Side-chain replacements in a minibinder for a SnoaL-like protein

The target was a SnoaL-like domain-containing protein from Alphaproteobacteria.

Target sequence: MTRPDPTQAAAEAARIVDAFLEASMRPDPVAAAAFMTPDVRIVFTGGRVFGHPGEATAFNAKRYRWVKKRILRNDVVPGPDETIVYNLGTLYGEWPDGTPFEGNRYIDRFVVRDGLIVSHEVWNDSAERILDPGLGA

Starting binder sequence: MSKEDERLELEYLQAILESLRDLEDYLRRKGGADPEDLEEAKREFSEAIGRFTEKTQELFDRMSPEARDKAADIAIEFWAVVARLAR

A model of the two together, with the target as the first chain:
């Protein structure tokens, strides 16, 4: 089997990540899971380890009334066996009490192998916004 | 939603979770399942996911923050069982 061209692999991995995030933002964890391997490792904020995107959706339902991503870019690192995608942007939505927010910064790191996400790690500054409610006002 | 309606819906979500936990326990004890049992288990697994997803999509926007937090706790446990069974 021939290895995909690095430029083509990078473009495909970015498309997979964008599609996964679109499903996640609806939220539709069943559709989101279709982009991942059954044994995917998800490391969420605070170091929480999940094995299914539905767990992340449920955790988000505790922290936010609703949340979406305003995606800024993908920074892509193609490799011989896998492609790494860093997806960056800001979060917007409403806190559980209905107070709107925007501008929470995030980085999601994905590892894509054979057309599927095998690893997903999440960082954001939502906890900073909770500790300092005036931030971003 | 009324508090009584919220309580009943949380009990419904909990019941779906318990049915999936029962399925997990059954499959663990069985070891190697015959084809008919395995096919029925796959159907039960898919049905539980469908019911849970549909119900949570219906409920989360309508629940009070307190009830929503409890529903989210149930959902975290539900999807953790799904993750174990999907491996």
């Amino acid at each position: 089997m021939t290895r995909p061209d690095p430029t083509q692999a990078a473009a495909e991995a970015a498309r997979i990540v964008d599609a996964f995030l679109e499903a996640s933002m609806r939220p539709d964890p069943v559709a989101a899971a279709a982009f991942m391997t059954p044994d995917v490792r998800i490391v969420f904020t605070g170091g929480r380890v999940f094995g299914h995107p539905g767990e992340a959706t449920a955790f988000n339902a505790k922290r936010y009334r609703w949340v979406k991503k305003r995606i800024l870019r993908n920074d892509v690192v193609p490799g011989p066996d896998e492609t790494i995608v860093y997806n960056l942007g800001t979060l917007y939505g409403e806190w559980p009490d209905g107070t709107p927010f925007e501008g929470n910064r995030y980085i999601d790191r994905f590892v894509v192998r054979d057309g599927l996400i095998v690893s997903h790690e999440v960082w954001n500054d939502s906890a900073e916004r909770i500790l300092d409610p005036g931030l971003g006002a | 939603m009324s508090k009584e309606d919220e309580r009943l819906e949380l009990e419904y979500l909990q019941a779906i979770l318990e049915s999936l936990r029962d399925l997990e326990d059954y499959l663990r004890r069985k070891g190697g399942a015959d084809p008919e049992d395995l096919e029925e288990a796959k159907r039960e697994f898919s049905e539980a996911i469908g019911r849970f997803t549909e119900k949570t999509q219906e409920l989360f926007d309508r629940m009070s923050p307190e009830a929503r937090d409890k529903a989210a706790d149930i959902a975290i446990e539900f999807w953790a069982v799904v993750a174990r069974l999907a491996r």

Every structure and every statement about binding below came from computation, not from experiment.

The first variant changed binder arginine 68 to leucine, alanine 80 to glycine and alanine 83 to leucine. It ranked far worse than the starting design, which remained the reference. Arg68, in the binder's third helix, had hydrogen-bonded to the backbone of target Ala61, Tyr64 and Arg65, which a leucine side chain cannot do. The binder adopted a different pose, with Leu68 against target Leu131 and residue 83 moved from target Gly51 to Asp97.

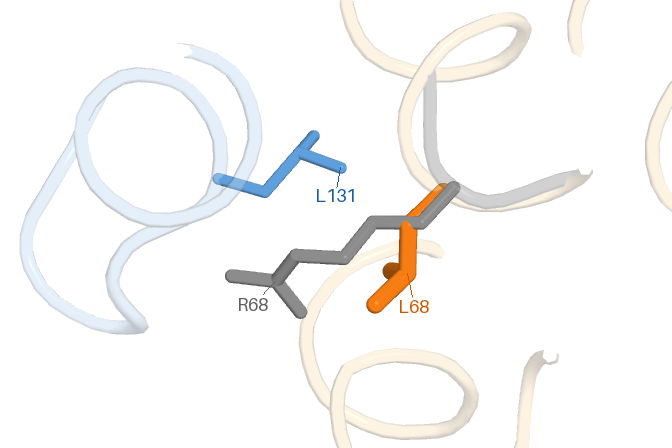
Arginine 68 to leucine near target Leu131, with the binders superposed and the old side chain gray, the new one orange and target residues blue. These views use one predicted model apiece and draw its polar contacts as dashes; some don't hold up in repeat predictions, and the text doesn't count them.

Replacing glutamine 57 with serine, alanine 72 with valine and alanine 80 with leucine sharply decreased predicted affinity. Binder Ala72 had rested against target Ala61 and Lys62, while Gln57 and Ala80 had only grazed target Pro27 and Glu55, respectively. Added bulk may have crowded the third helix, but the variant could not be placed reliably.

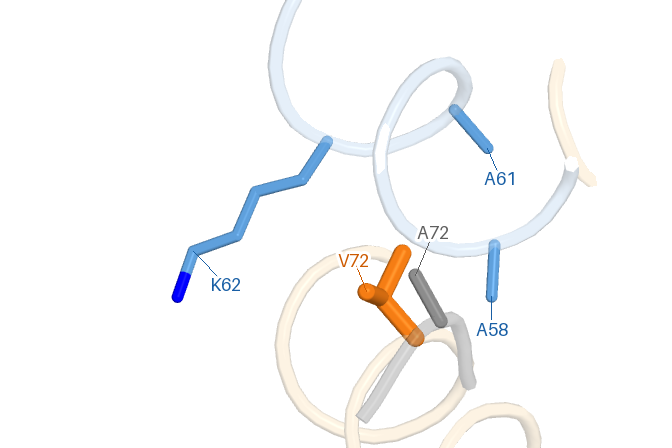
Alanine 72 to valine, with target Ala58, Ala61 and Lys62.

A variant with alanine 75 to leucine, tryptophan 79 to arginine and valine 82 to alanine also ranked far worse. The broad ring of binder Trp79 had covered target His52, Gly54 and Glu55, with Val82 also against His52. The pose changed, and none of the new residues kept a consistent hold on the target. A flexible, charged arginine was probably a poor substitute for the flat ring.

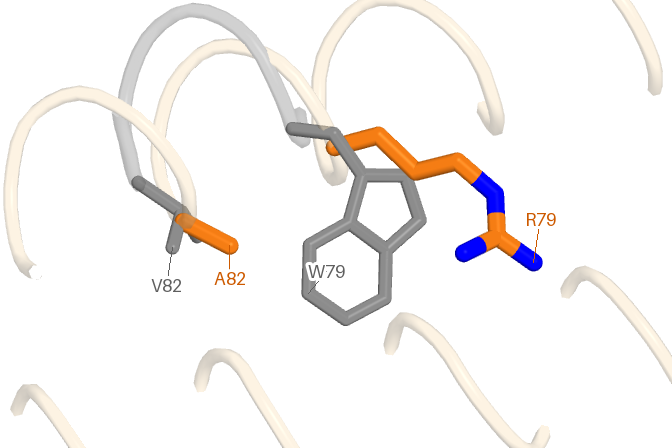
Tryptophan 79 to arginine and valine 82 to alanine, with the binders superposed and no target residue close enough to draw.

With phenylalanine 60 to isoleucine, aspartate 69 to glutamate and alanine 80 to isoleucine, predicted affinity decreased greatly. Binder Phe60, in the loop before the third helix, had leaned on target Ala61, and Asp69 had formed a salt bridge with target Lys62. Glutamate preserved the charge, yet no dependable complex emerged.

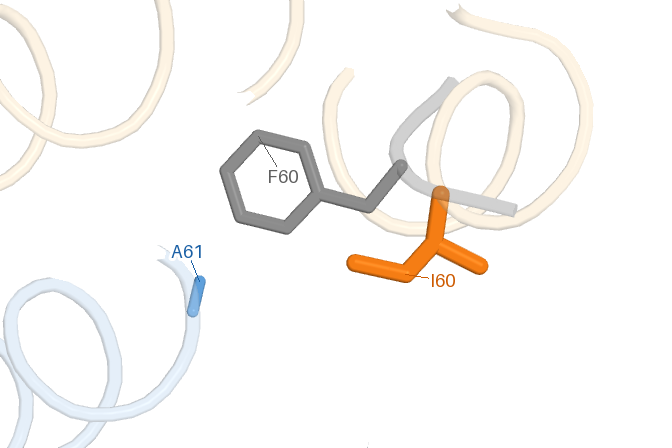
Phenylalanine 60 to isoleucine, superposed on the reference pose, with target Ala61.

Changing isoleucine 49 to methionine, arginine 68 to isoleucine and alanine 83 to aspartate gave a far worse rank and an uncertain pose. Binder Ile49 had merely brushed target Val30. The likelier costs were the loss of hydrogen-bond donors at position 68 and a new charge where Ala83 had met target Gly51.

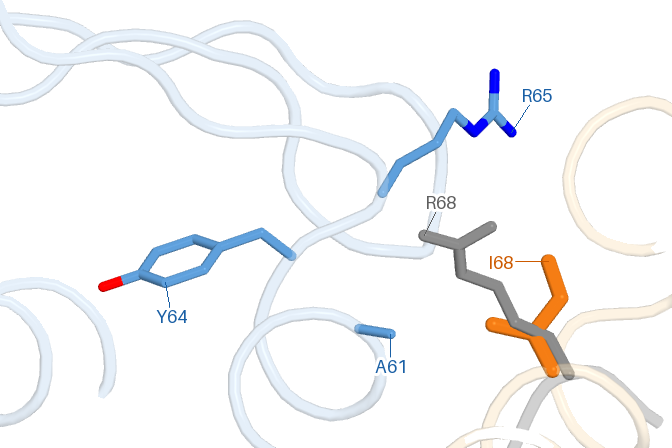
Arginine 68 to isoleucine, superposed on the reference pose, with target Ala61, Tyr64 and Arg65.

Next came phenylalanine 60 to tyrosine, alanine 72 to glycine and isoleucine 76 to glutamate. Predicted affinity decreased steeply, and the binder's position was unresolved. Glycine removed the methyl group that had met target Ala61 and Lys62 and may have weakened the helix. Glutamate introduced a charge where binder Ile76 had made a nonpolar contact with target Ala58.

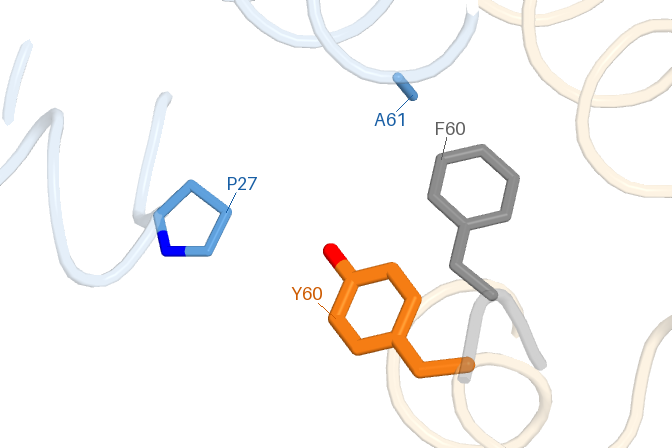
Phenylalanine 60 to tyrosine, superposed on the reference pose, with target Pro27 and Ala61.

The combination of threonine 53 to methionine, tryptophan 79 to serine and alanine 80 to arginine ranked far below the reference. Serine was too small to cover target His52 to Glu55 as tryptophan had. Although binder Arg80 might in principle have paired with target Glu55, no reliable pose supported such a bridge.

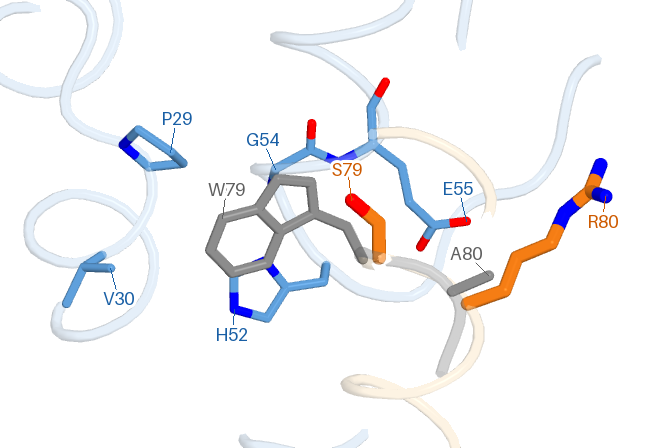
Tryptophan 79 to serine and alanine 80 to arginine, superposed on the reference pose, with target Pro29, Val30, His52, Gly54 and Glu55.

A large decrease in predicted affinity followed proline 65 to leucine, aspartate 69 to arginine and alanine 80 to valine. Binder Pro65 had only skimmed target Pro96, whereas arginine at 69 reversed the charge of a partner of target Lys62. Repulsion was plausible, though the docking was too uncertain to show it.

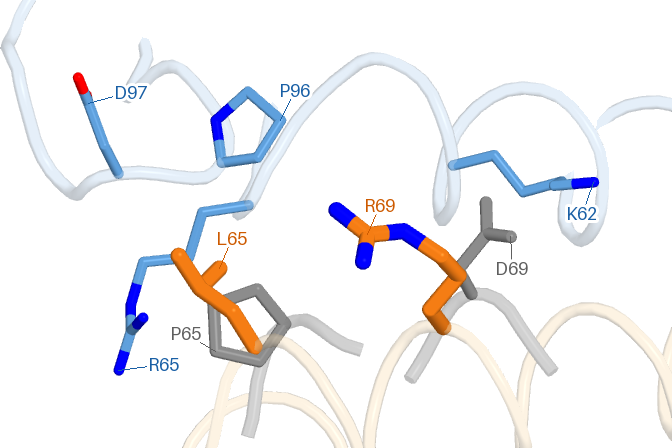
Proline 65 to leucine and aspartate 69 to arginine, with target Lys62, Arg65, Pro96 and Asp97.

Another variant carried isoleucine 49 to threonine, aspartate 73 to arginine and alanine 80 to phenylalanine, and ranked far worse. Binder Asp73, a helical turn from Asp69, had also bridged to target Lys62. Reversing its charge and adding a ring at position 80 could each have contributed to the lack of a defined complex.

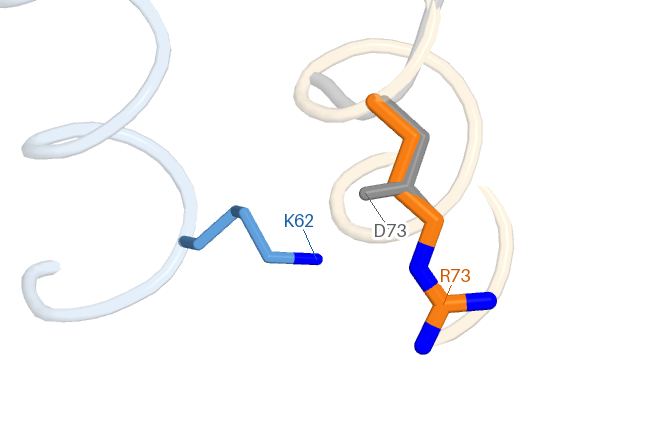
Aspartate 73 to arginine, superposed on the reference pose, with target Lys62.

Predicted affinity decreased markedly with arginine 68 to methionine, alanine 83 to glutamate and arginine 87 to lysine. Methionine offered length but no donor for the target backbone. Glutamate placed a charge by target Gly51, and the terminal replacement altered a residue that had lain against target Asp39. The new contacts could not be established.

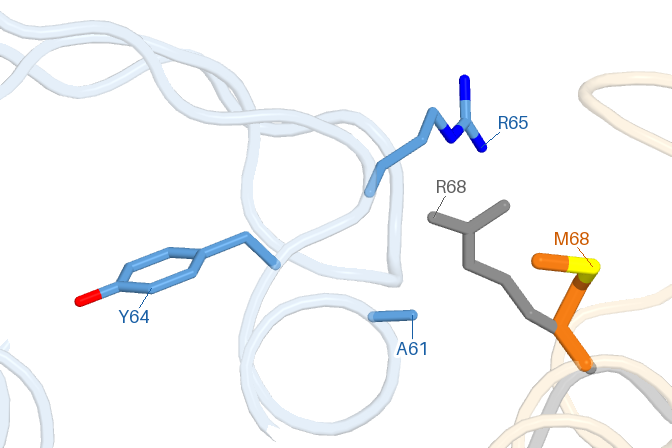
Arginine 68 to methionine, superposed on the reference pose, with target Ala61, Tyr64 and Arg65.

Aspartate 69 to arginine, alanine 80 to valine and alanine 83 to serine together ranked far worse. This variant again set a positive charge beside target Lys62, while enlarging the alanines near target Glu55 and Gly51. It found no settled position.

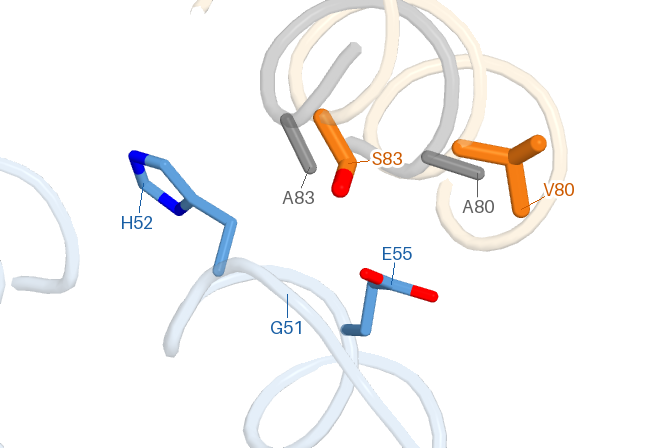
Alanine 83 to serine and alanine 80 to valine, with target Gly51, His52 and Glu55.

When aspartate 69 was changed to lysine, aspartate 73 to serine and alanine 83 to valine, predicted affinity decreased sharply. Both acidic partners of target Lys62 were gone, which probably helped to leave the pose undetermined. Valine also added branching next to target Gly51.

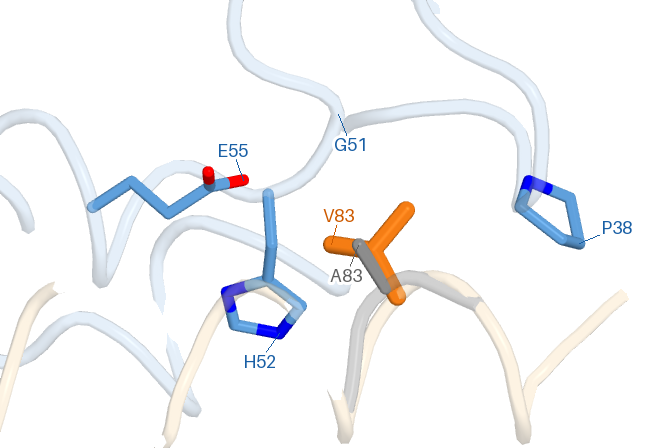
Alanine 83 to valine, superposed on the reference pose, with target Pro38, Gly51, His52 and Glu55.

The variant with arginine 68 to methionine, aspartate 73 to glutamine and alanine 83 to glycine ranked far worse as well. It gave up the donors for the target backbone, a charge facing target Lys62 and the methyl group against target Gly51. Without a trustworthy pose, these losses could not be weighed separately.

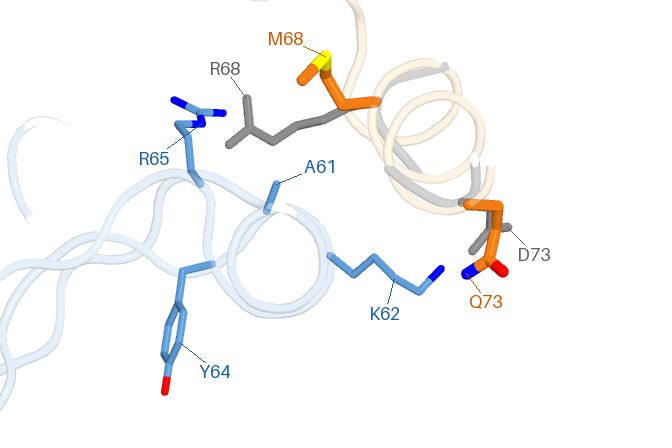
Arginine 68 to methionine and aspartate 73 to glutamine, superposed on the reference pose, with target Ala61, Lys62, Tyr64 and Arg65.

Serine 19 to alanine, threonine 53 to serine and aspartate 61 to glycine increased predicted affinity, and this variant became the reference. Binder residue 19 stayed away from the interface. Ser53, in the second helix, lightly touched target Asp28 and Pro29 in addition to Val30. Binder Asp61 had made no lasting contact, but Gly61 hydrogen-bonded through its backbone to target Arg65, perhaps because glycine let the loop adjust.

Nearby, binder Pro65 settled against target Pro96. Binder Arg68 traded its bonds to the backbone of target Tyr64 and Arg65 for one to Pro96, and came close to the like charge of Arg65. No single replacement could be credited with the gain.

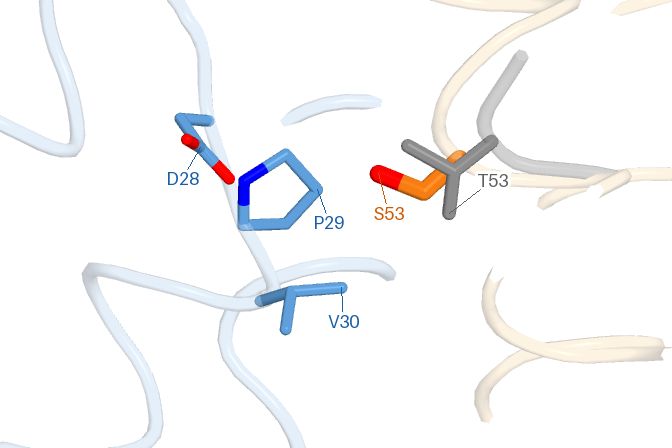
Threonine 53 to serine, with target Asp28, Pro29 and Val30.

On this background, phenylalanine 60 to leucine, aspartate 73 to tryptophan and alanine 80 to asparagine ranked far worse. The aromatic contact with target Ala61 was given up, and a bulky neutral ring replaced a salt-bridge partner of target Lys62. The resulting arrangement was unreliable.

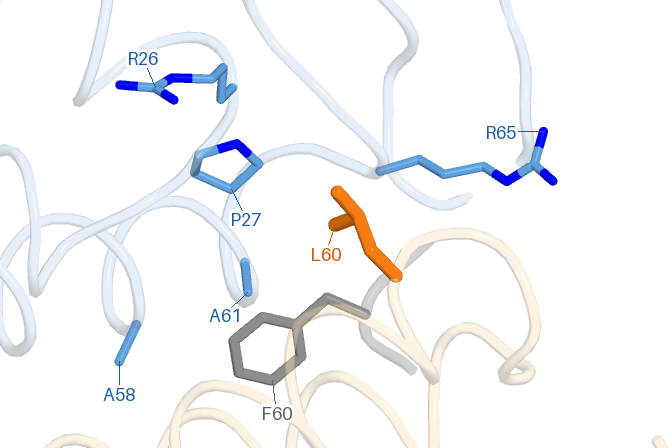
Phenylalanine 60 to leucine, superposed on the reference pose, with target Arg26, Pro27, Ala58, Ala61 and Arg65.

Predicted affinity decreased with aspartate 69 to asparagine, alanine 75 to tyrosine and isoleucine 76 to methionine. Binder Tyr75 pressed against target Ala58, and Met76 reached beyond Ala58 to target Phe50, Glu55 and Phe59. However, neutral Asn69 only grazed target Lys62, and binder Pro65 left target Pro96. The extra packing, along with a new hydrogen bond from binder Gln57 to the backbone of target Pro27, apparently did not compensate.

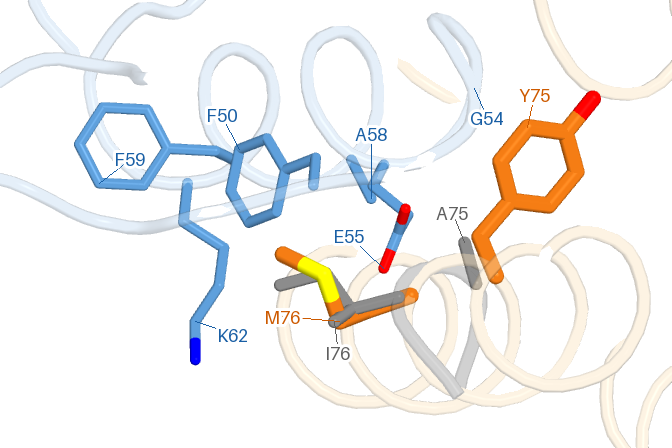
Isoleucine 76 to methionine and alanine 75 to tyrosine, with target Phe50, Gly54, Glu55, Ala58, Phe59 and Lys62.

The replacements phenylalanine 60 to methionine, arginine 68 to asparagine and alanine 72 to valine ranked worse than the reference. Binder residue 60 shifted from target Ala61 to Pro27, and Asn68 made no backbone hydrogen bonds, possibly because it was too short. Val72 did fit against target Ala61 and Lys62, so valine was not simply excluded there. Binder Gln57 gained a bond to target Pro27, but binder Gly61 and Pro65 lost their contacts with target Arg65 and Pro96.

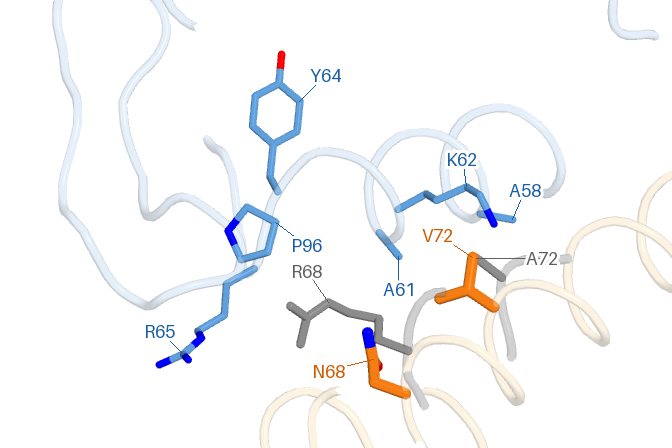
Arginine 68 to asparagine and alanine 72 to valine, with target Ala58, Ala61, Lys62, Tyr64, Arg65 and Pro96.

A variant combining isoleucine 49 to glutamine, arginine 68 to glutamine and isoleucine 76 to alanine ranked better and became the new reference. Binder Gln68 hydrogen-bonded to the backbone of target Ala61, Tyr64 and Arg65. Its neutral amide, longer in reach than asparagine, plausibly supplied donors without repelling Arg65. Binder Gln49 brushed target Val30 and His52, and Ala76 kept only a light touch on target Ala58.

Elsewhere, binder Ser53 gained a hydrogen bond to target Asp28 and closer contact with Pro29, and binder Phe60 met target Thr57, while binder Pro65 left target Pro96. The smaller residue at 76 may have let the helices settle closer, but its effect was not isolated.

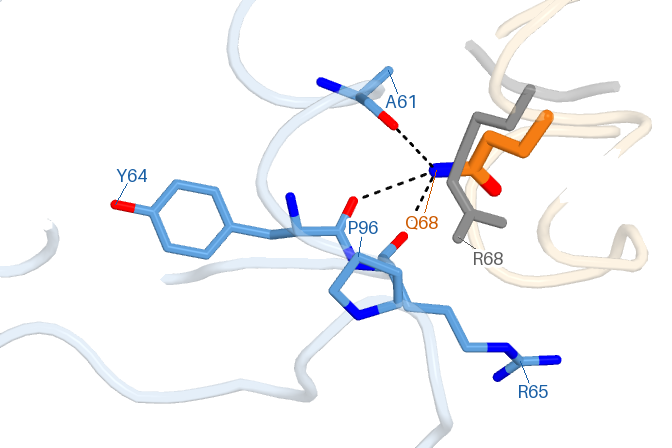
Arginine 68 to glutamine, with target Ala61, Tyr64, Arg65 and Pro96.

Changing serine 53 to aspartate, alanine 83 to lysine and arginine 87 to glutamine greatly decreased predicted affinity. Aspartate put a negative charge where binder Ser53 had bonded to the acidic target Asp28, and lysine added bulk and charge by target Gly51. Either could explain the ill-defined pose more readily than the loss of binder Arg87, which by then only skimmed target Asp39 and Gly51.

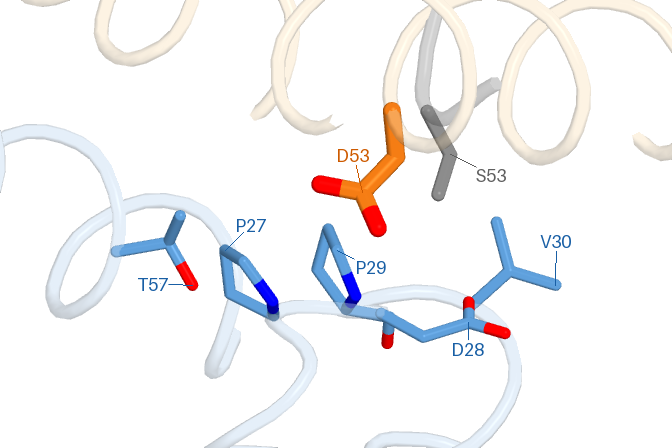
Serine 53 to aspartate, superposed on the reference pose, with target Pro27, Asp28, Pro29, Val30 and Thr57.

The best design overall carried Ala19, Gln49, Ser53, Gly61, Gln68 and Ala76. It ranked far better than the starting design, and its interface was predicted with confidence.

Final binder sequence: MSKEDERLELEYLQAILEALRDLEDYLRRKGGADPEDLEEAKREFSEAQGRFSEKTQELFGRMSPEAQDKAADIAAEFWAVVARLAR

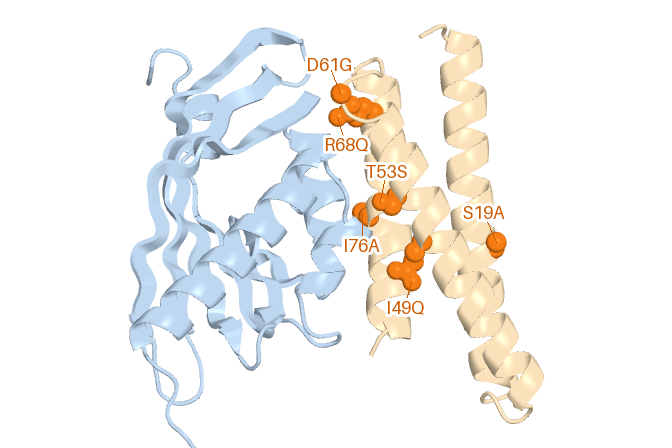
The whole final complex, with the target pale blue, the binder pale orange and side chains that differ from the start as orange spheres.

The predictions favored a binder whose third helix offered a neutral donor of sufficient reach, Gln68, to the backbone of target Ala61, Tyr64 and Arg65, and the acidic Asp69 and Asp73 to target Lys62. They favored a broad aromatic, Trp79, over target Pro29, His52, Gly54 and Glu55, supported by nonpolar Val82 against His52 and small alanines at binder positions 72, 75, 76, 80 and 83. In the preceding loop, Phe60 covered target Thr57 and Ala61, and Gly61 lent its backbone to target Arg65. On the second helix, the small hydroxyl side chain of Ser53 suited target Asp28, Pro29 and Val30, with Gln57 against target Pro27 and Asp28.

The predictions disfavored variants with nonpolar residues at binder position 68, positive or neutral residues facing target Lys62, an acid facing target Asp28, or loss of binder Phe60 or Trp79. Every variant that altered binder Ala80 or Ala83 ranked far worse. Because replacements were always tested in groups, these preferences remained inferences about each position.